User: The target is the Roadblock/LAMTOR2 domain-containing protein from Thiobacillus sp. 65-1402.

Target sequence: MSRTSELVKLPGTVAAGLFSRKGFLEEFEGTLNQAEAAEMANLCAAITLTMEMQGRLLGRLADQAGWDGCYGWVTWGPEMSIVAIHDSLCVVQGGQVSFNQVVGAMTASAGTEPIKPGGEGEPNADLG

Starting nanobody, numbered sequentially along the chain: QVQLVESGGGPVEAGGSLRLSCAASGRTLSIFIMAWFRQAPGKEREFLSVLRWAGDTTSIADSVKGRFTMSRDPAKITVYLQMNGLKPEDTAVYYCAAARKYRRYDTDRPEIYDDWGQGTQVTVSS

In silico complex, binder last:
């Protein structure tokens, strides 16, 4: 079973997916149609890039390494929320959400360490 | 919820060409990927090609690379399989499949596809 199929079963979760740093879908399952899912992947990649920039700035300002490698965020509105952890996203329904459970599951299901900031091999959209 | 209808099969001489079509109807906005498979008598279903609707990208099995090409109609949920240089070994029932989930990898596994057509026979004479 894929990571996406596991995530979509979480309580309150109506869609789940994986996205690339360039904003393309890698996996998706749930109630969004193809066009909506593609737009969501693009949006999540853009926001994650912005959060990575914020993390680097905070690391410099606070002289704290704890901001490096933390590329997660949550946005919530009246009915729906989006949770993104590294390369994964979940769309959750507001009244049925345990954010701690969703974030924990997304982190565990990845089995993935955060993308290392800076240094050799820094991600580049043109690399592929 | 999604109905798939293949067409364009039939008899053809070795070296010839055929173009298969698969038209989708029903809840077609939920389709993320569509694929072609074939099944020869006494053999397991063989993956041929997949088209991902987002990004309009295709992948094709090595066994038919260079001879088969998958494409889509930009205006409707219809995919095509252009088959050139047909050989007697290509004789099979050709199936169209669709999935209501997106996968970049492992798209050659029949289990990921939710809807299947009834198939169209291609018979290549020597």
């Amino acid at each position: 079973m894929s990571r996406t199929s596991e995530l979509v079963k979480l309580p309150g979760t109506v869609a789940a997916g994986l996205f690339s740093r360039k904003g393309f879908l890698e996996e998706f399952e749930g109630t969004l149609n193809q066009a909506e899912a593609a737009e969501m992947a693009n949006l999540c990649a853009a926001i994650t890039l912005t959060m990575e920039m914020q993390g680097r700035l905070l690391g410099r300002l606070a002289d704290q390494a704890g901001w490096d490698g933390c590329y997660g965020w949550v946005t919530w509105g009246p009915e729906m929320s989006i949770v993104a952890i590294h390369d994964s996203l979940c769309v959750v329904q507001g009244g049925q959400v345990s954010f701690n459970q969703v974030v924990g599951a997304m982190t565990a299901s990845a089995g993935t360490e955060p993308i290392k900031p800076g240094g050799e091999g820094e991600p580049n959209a043109d690399l592929g | 919820q999604v109905q798939l209808v293949e067409s364009g099969g039939g008899p053809v001489e070795a070296g010839g060409s055929l173009r298969l079509s698969c038209a989708a109807s029903g809840r077609t906005l939920s389709i993320f990927i569509m694929a072609w498979f074939r099944q020869a008598p006494g053999k397991e279903r063989e993956f041929l090609s997949v088209l991902r609707w987002a990004g309009d990208t295709t992948s094709i099995a090595d066994s038919v690379k260079g001879r088969f090409t998958m494409s889509r109609d930009p205006a409707k949920i219809t995919v095509y399989l252009q088959m050139n240089g047909l050989k007697p070994e290509d004789t099979a029932v050709y199936y169209c499949a669709a999935a209501r989930k997106y996968r970049r990898y492992d798209t050659d596994r029949p289990e990921i596809y939710d809807d299947w057509g009834q198939g169209t026979q291609v018979t290549v004479s020597s």

Advisor: The structures and binding effects described here may be plausible, but all are computed rather than measured.

User: What do R103Y and Y105M do in the nanobody's CDR3?

Advisor: They are predicted to destabilize the complex severely, so the start remains the reference. R103 forms a salt bridge with target E29 and hydrogen bonds with target S2 and S5, while Y105 only grazes target E26. The mutant cannot be placed reliably, plausibly because tyrosine lacks the charge that pairs with E29.

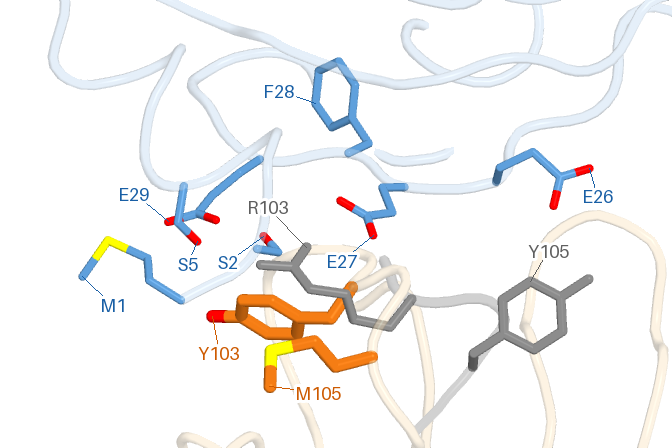
R103Y and Y105M are overlaid on the reference pose near target S2, S5, E26 and E29, with old side chains gray, new ones orange and target residues blue. Dashes in these pictures mark polar contacts in a single prediction; the text goes by what most predictions agree on, which may be fewer bonds.

User: What about F32L in CDR1 with R52I in CDR2?

Advisor: This mutant is predicted to bind far worse. F32 rests against target F28, N33, Q34 and A37, a patch that leucine may fill poorly. R52 has no steady target contact but could matter indirectly, and the mutant's position is too uncertain to separate the two.

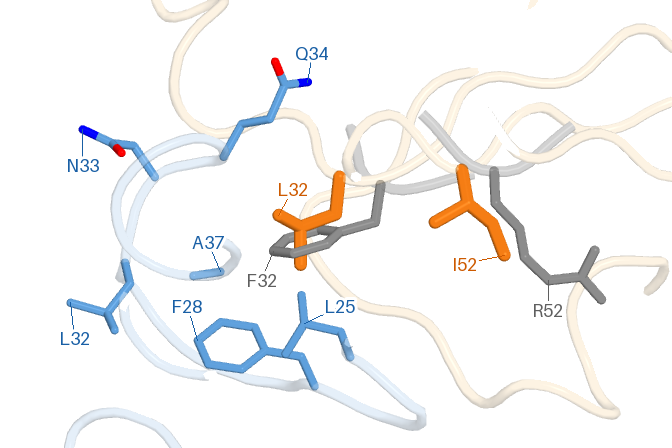
F32L and R52I appear with target F28, N33, Q34 and A37.

User: And Y102I with R104T, both in CDR3?

Advisor: The predicted loss is large, with no dependable binding geometry. Y102 lies along target strand residues L25 to F28, pairing backbones with F28. R104 makes a backbone hydrogen bond and a salt bridge with target E26, and threonine has no charge to offer this acidic strand.

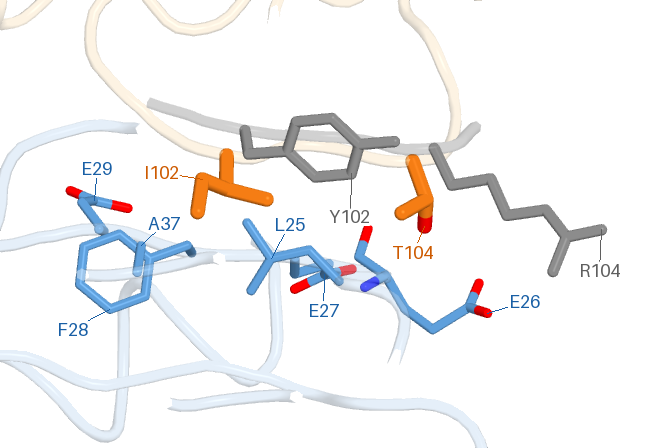
Y102I and R104T are overlaid on the reference pose beside target L25 to E29.

User: How about L29G in CDR1 with Y102L?

Advisor: These are predicted to boost binding greatly, and the mutant becomes the reference. Binder L29 only brushes target N33 and Q34, whereas G29 pairs its backbone with that of Q34. L102 keeps tyrosine's packing on target L25 to F28 and the backbone bond to F28.

The nanobody also shifts. Its I31 gains a backbone hydrogen bond to target Q34, R103 packs against target S2 instead of E27, and F32 leaves target N33. R104 loses its backbone bond to target E26 and approaches the like-charged target R3. Smaller side chains may let both loops settle better, though neither mutation can take sole credit.

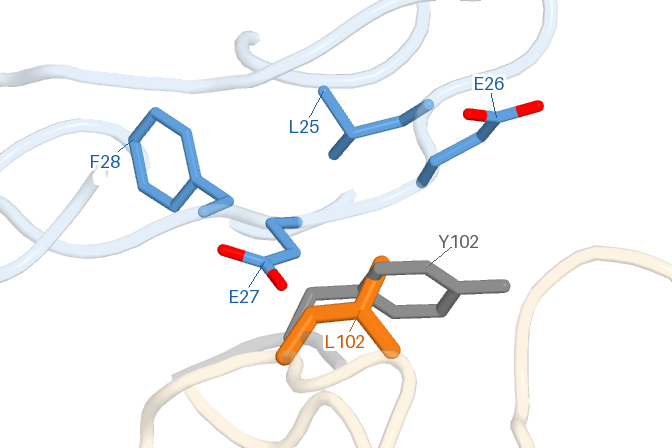
Y102L is shown against target L25, E26, E27 and F28.

User: What happens with G29D plus W53L in CDR2?

Advisor: There is a predicted gain, and both mutations carry forward into the new reference. D29 retains the backbone bond with target Q34 and adds packing and a hydrogen bond to target N33, whose amide suits a carboxylate partner. L53 scarcely reaches Q34, which W53 packs against. The N33 contact is a likely contributor, although shedding tryptophan's bulk may also help.

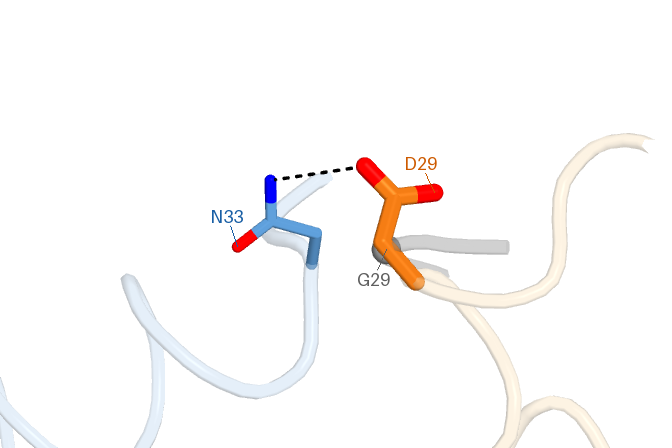
G29D is shown beside target N33.

User: What do L102W and R103E do?

Advisor: They are predicted to diminish binding sharply, leaving no trustworthy pose. In the reference, R103 hydrogen-bonds to target S2, T4 and the F28 backbone, and forms a salt bridge with target E29. Glutamate would probably repel E29, and tryptophan may crowd the strand where L102 fits.

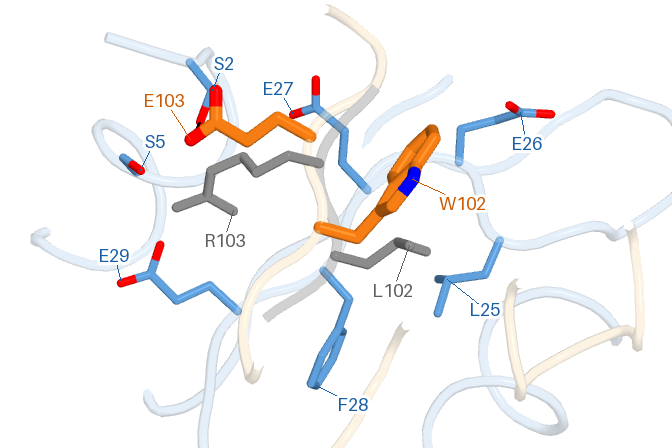
L102W and R103E appear with target S2, S5 and L25 to E29.

User: And I31Y in CDR1 with R103Q?

Advisor: The mutant is predicted to bind worse. Y31 preserves the backbone bond to target Q34, but the pose moves and Q103 only skims target S2, S5, E26 and E27. Losing arginine's salt bridge and hydrogen bonds is a reasonable explanation, though Y31 may contribute.

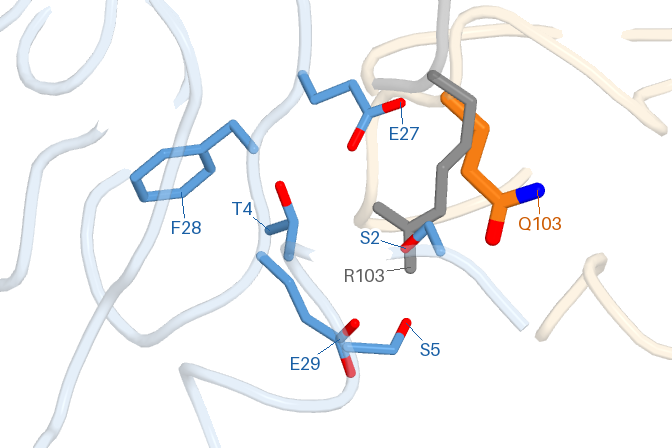
R103Q is shown among target S2, T4, S5 and E27 to E29.

User: What about L102V with R103M?

Advisor: A large loss is predicted. V102 holds on to target E27 and F28 but no longer reaches L25 or E26. M103 packs against target S2 without any of arginine's polar bonds. The nanobody shifts and its R52 gains a hydrogen bond to the target E26 backbone, apparently too little compensation.

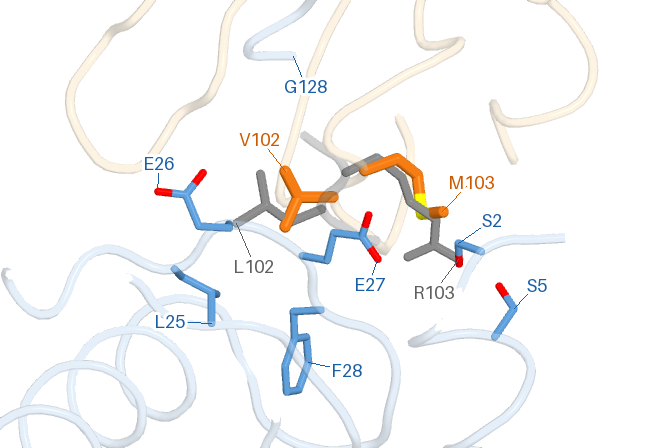
R103M and L102V appear with target S2, S5 and L25 to F28.

User: How do D29Y and Y105H fare?

Advisor: Together they are predicted to destabilize the complex greatly. Binder Y29 keeps the packing on target N33 and the backbone bond with Q34, but loses the hydrogen bond to N33. H105 gives up tyrosine's faint contacts with target E27, E113, P114 and K116. The N33 bond may matter, though these modest changes do not fully explain so large a drop.

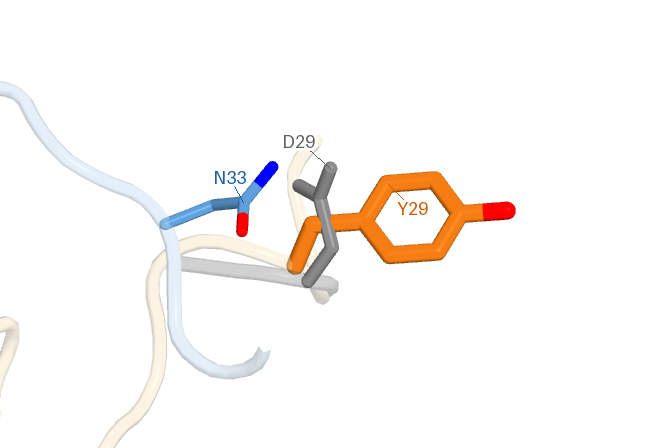
D29Y is shown next to target N33.

User: What if the mutations are L102S and R103S?

Advisor: That mutant is predicted to bind much worse, and its placement is unresolved. Serine is probably too small to replace leucine against the target strand, and it has neither the reach nor the charge to bridge to target E29.

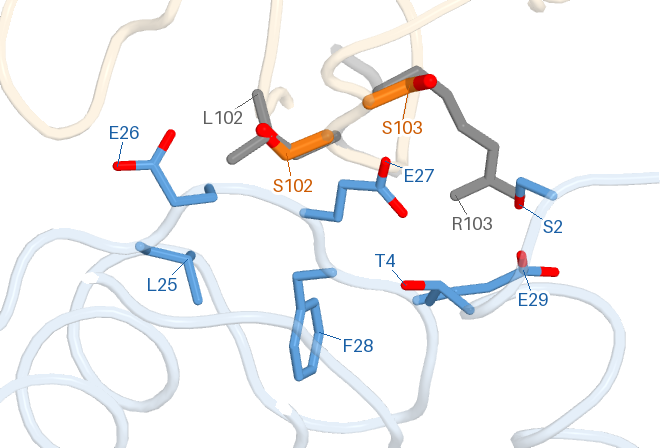
L102S and R103S appear with target S2, T4 and L25 to E29.

User: And F32L with R104D?

Advisor: The pair brings a steep predicted loss, without a reliable pose. In the reference, F32 contacts target L25, F28, Q34 and A37. R104 forms salt bridges with target E27 and E113, despite the nearby target R3 and K116. Aspartate likely repels those glutamates, while leucine offers less packing surface than phenylalanine.

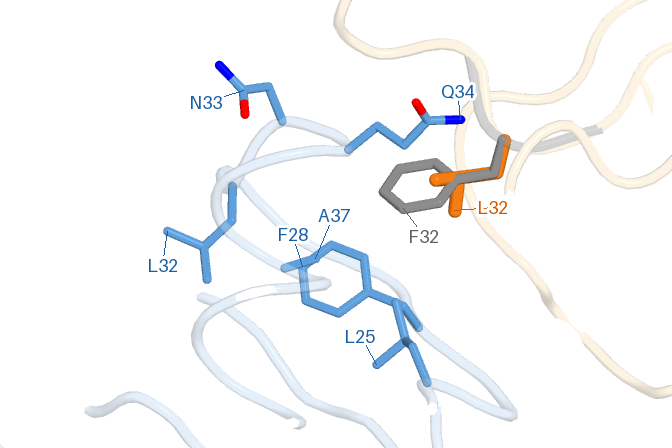
F32L is overlaid on the reference pose near target L25, F28, Q34 and A37.

User: What comes of I31F with L102Y?

Advisor: They are predicted to diminish binding greatly. Y102 makes the same strand contacts as leucine, but the pose shifts and several contacts of the starting design return, including the backbone bond between binder R104 and target E26. Meanwhile F31 lacks the backbone bond to target Q34, and D29 loses its hydrogen bond to target N33. Tyrosine may favor the earlier seating at CDR1's expense, although I31F could also be responsible.

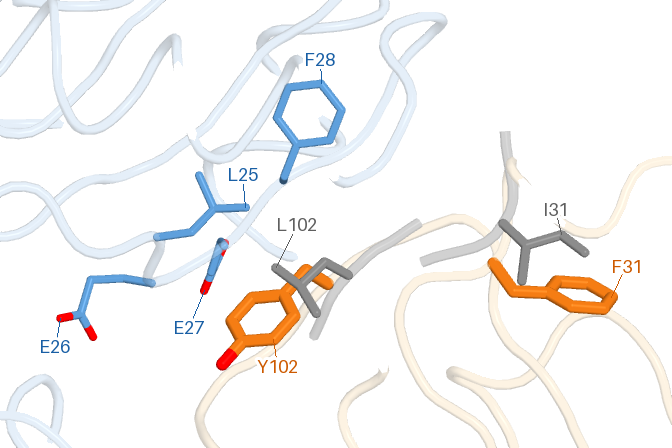
L102Y and I31F appear with target L25 to F28.

User: How about R103N with R104Y?

Advisor: Much worse binding is predicted, and no clear arrangement emerges. Both replacements are neutral, so the arginines' salt bridges to target E27, E29 and E113 cannot form. Hydrogen-bonding ability alone seems insufficient on this acidic surface.

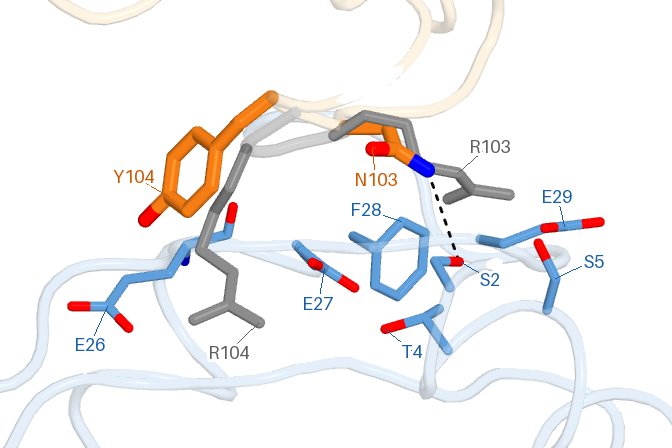
R104Y and R103N appear with target S2, T4, S5 and E26 to E29.

User: And L102F with R104D?

Advisor: These are predicted to destabilize the complex heavily. The new contacts cannot be modelled with confidence, but aspartate would put a negative charge where R104 pairs with target E27 and E113. That alone might suffice, so the fit of phenylalanine along the target strand remains uncertain.

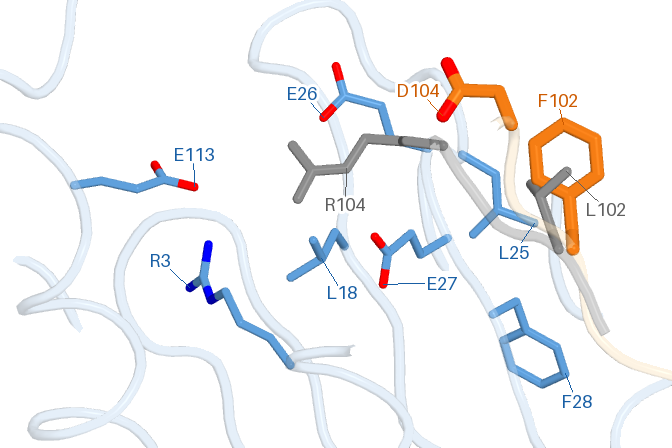
L102F and R104D appear with target R3, L25 to F28 and E113.

User: What do D29E and the CDR2 mutation A54K do?

Advisor: They produce a large predicted loss. The binder's new glutamate keeps the backbone bond with target Q34 but loses both the packing and the hydrogen bond to N33, suggesting that side-chain length matters as well as charge. K54 packs against Q34, which alanine hardly reaches, and binder R52 gains a bond to the target L25 backbone. Lysine's bulk or charge may still carry a cost.

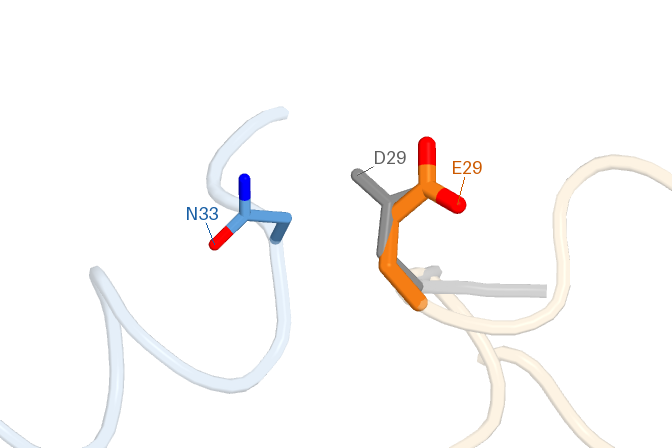
D29E is shown alongside target N33.

User: What about I31Y with K101R in CDR3?

Advisor: This combination is predicted to bind worse. R101 keeps lysine's packing on target E29 and adds a salt bridge, while Y31 retains the backbone bond to target Q34. However, the nanobody moves and R103 loses its hydrogen bond to target S2. A second arginine at E29 may disturb R103, or the tyrosine may be the burden.

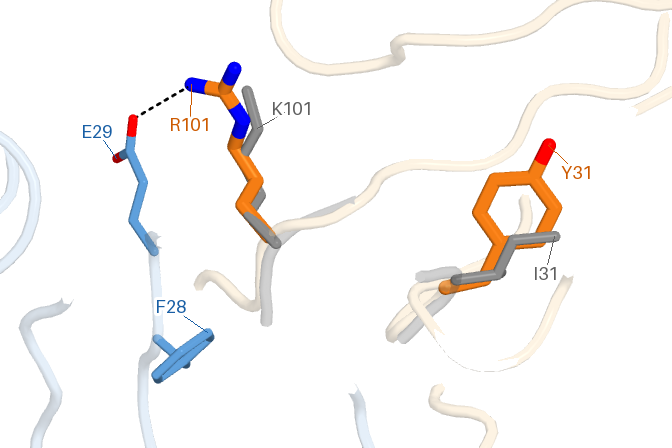
K101R and I31Y appear with target F28 and E29.

User: How do F32W and R104G fare?

Advisor: They are predicted to diminish binding drastically, with no well-defined pose. Tryptophan may be too large for the F32 site around target F28 and A37. Glycine removes the salt bridges to target E27 and E113 and may loosen CDR3.

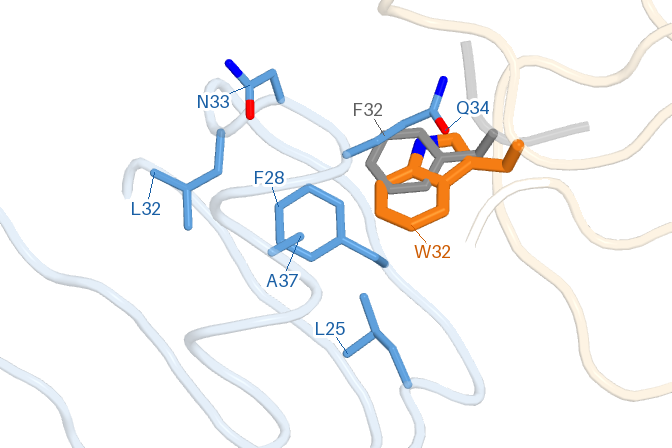
F32W is shown among target L25, F28, Q34 and A37.

User: And F32Q with R104H?

Advisor: The predicted loss is again large, and the mutant's contacts are uncertain. Polar glutamine likely suits target L25, F28 and A37 less well than phenylalanine does. Histidine, shorter than arginine and mostly neutral, is a poor substitute opposite target E27 and E113.

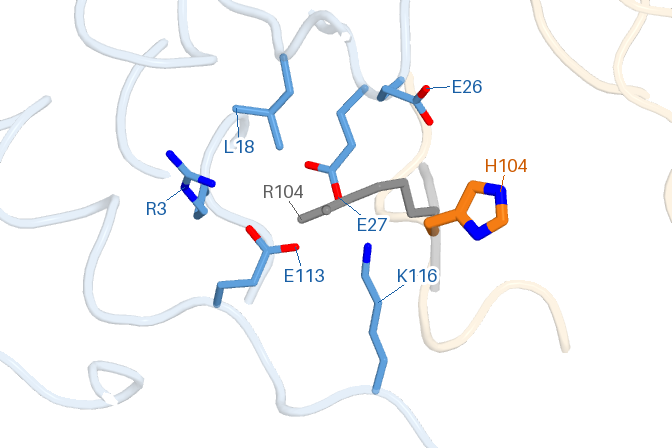
R104H is overlaid on the reference pose near target R3, E26, E27, E113 and K116.

User: Which design comes out best overall?

Advisor: It is the one carrying L29D, W53L and Y102L relative to the start. It is predicted to bind far better than the starting nanobody, and its interface is modelled with confidence.

Final sequence: QVQLVESGGGPVEAGGSLRLSCAASGRTDSIFIMAWFRQAPGKEREFLSVLRLAGDTTSIADSVKGRFTMSRDPAKITVYLQMNGLKPEDTAVYYCAAARKLRRYDTDRPEIYDDWGQGTQVTVSS

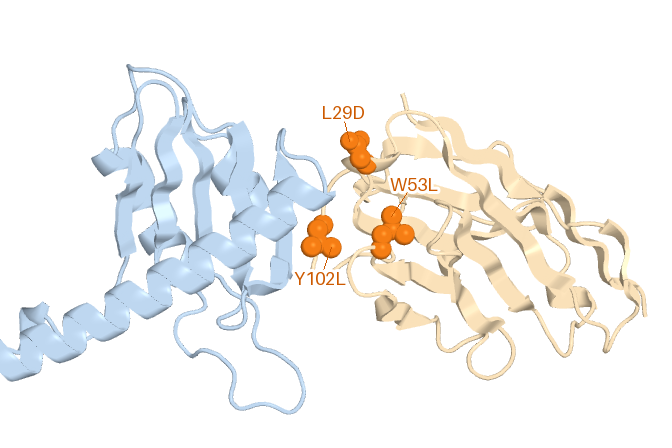
The whole final complex shows the target in pale blue and the nanobody in pale orange, with side chains that differ from the start as orange spheres.

User: What does this target want from a binder?

Advisor: The predictions favor a CDR3 that follows the target's acidic strand. Leucine at binder 102 covers target L25 to F28 and pairs backbones with F28, while K101 rests on target E29. Arginines at 103 and 104 supply the reach and charge for salt bridges, the first to target E29 and the second to target E27 and E113.

In CDR1, they favor aspartate at 29 for target N33, backbone bonds from D29 and I31 to target Q34, and phenylalanine at 32 against target L25, F28 and A37. CDR2 appears to need little contact.

They disfavor neutral or acidic residues at 103 and 104, aromatics at 31, replacing F32, lengthening D29, and exchanging L102 for something smaller or aromatic. Because every mutant changes two positions, each of these individual preferences remains an inference.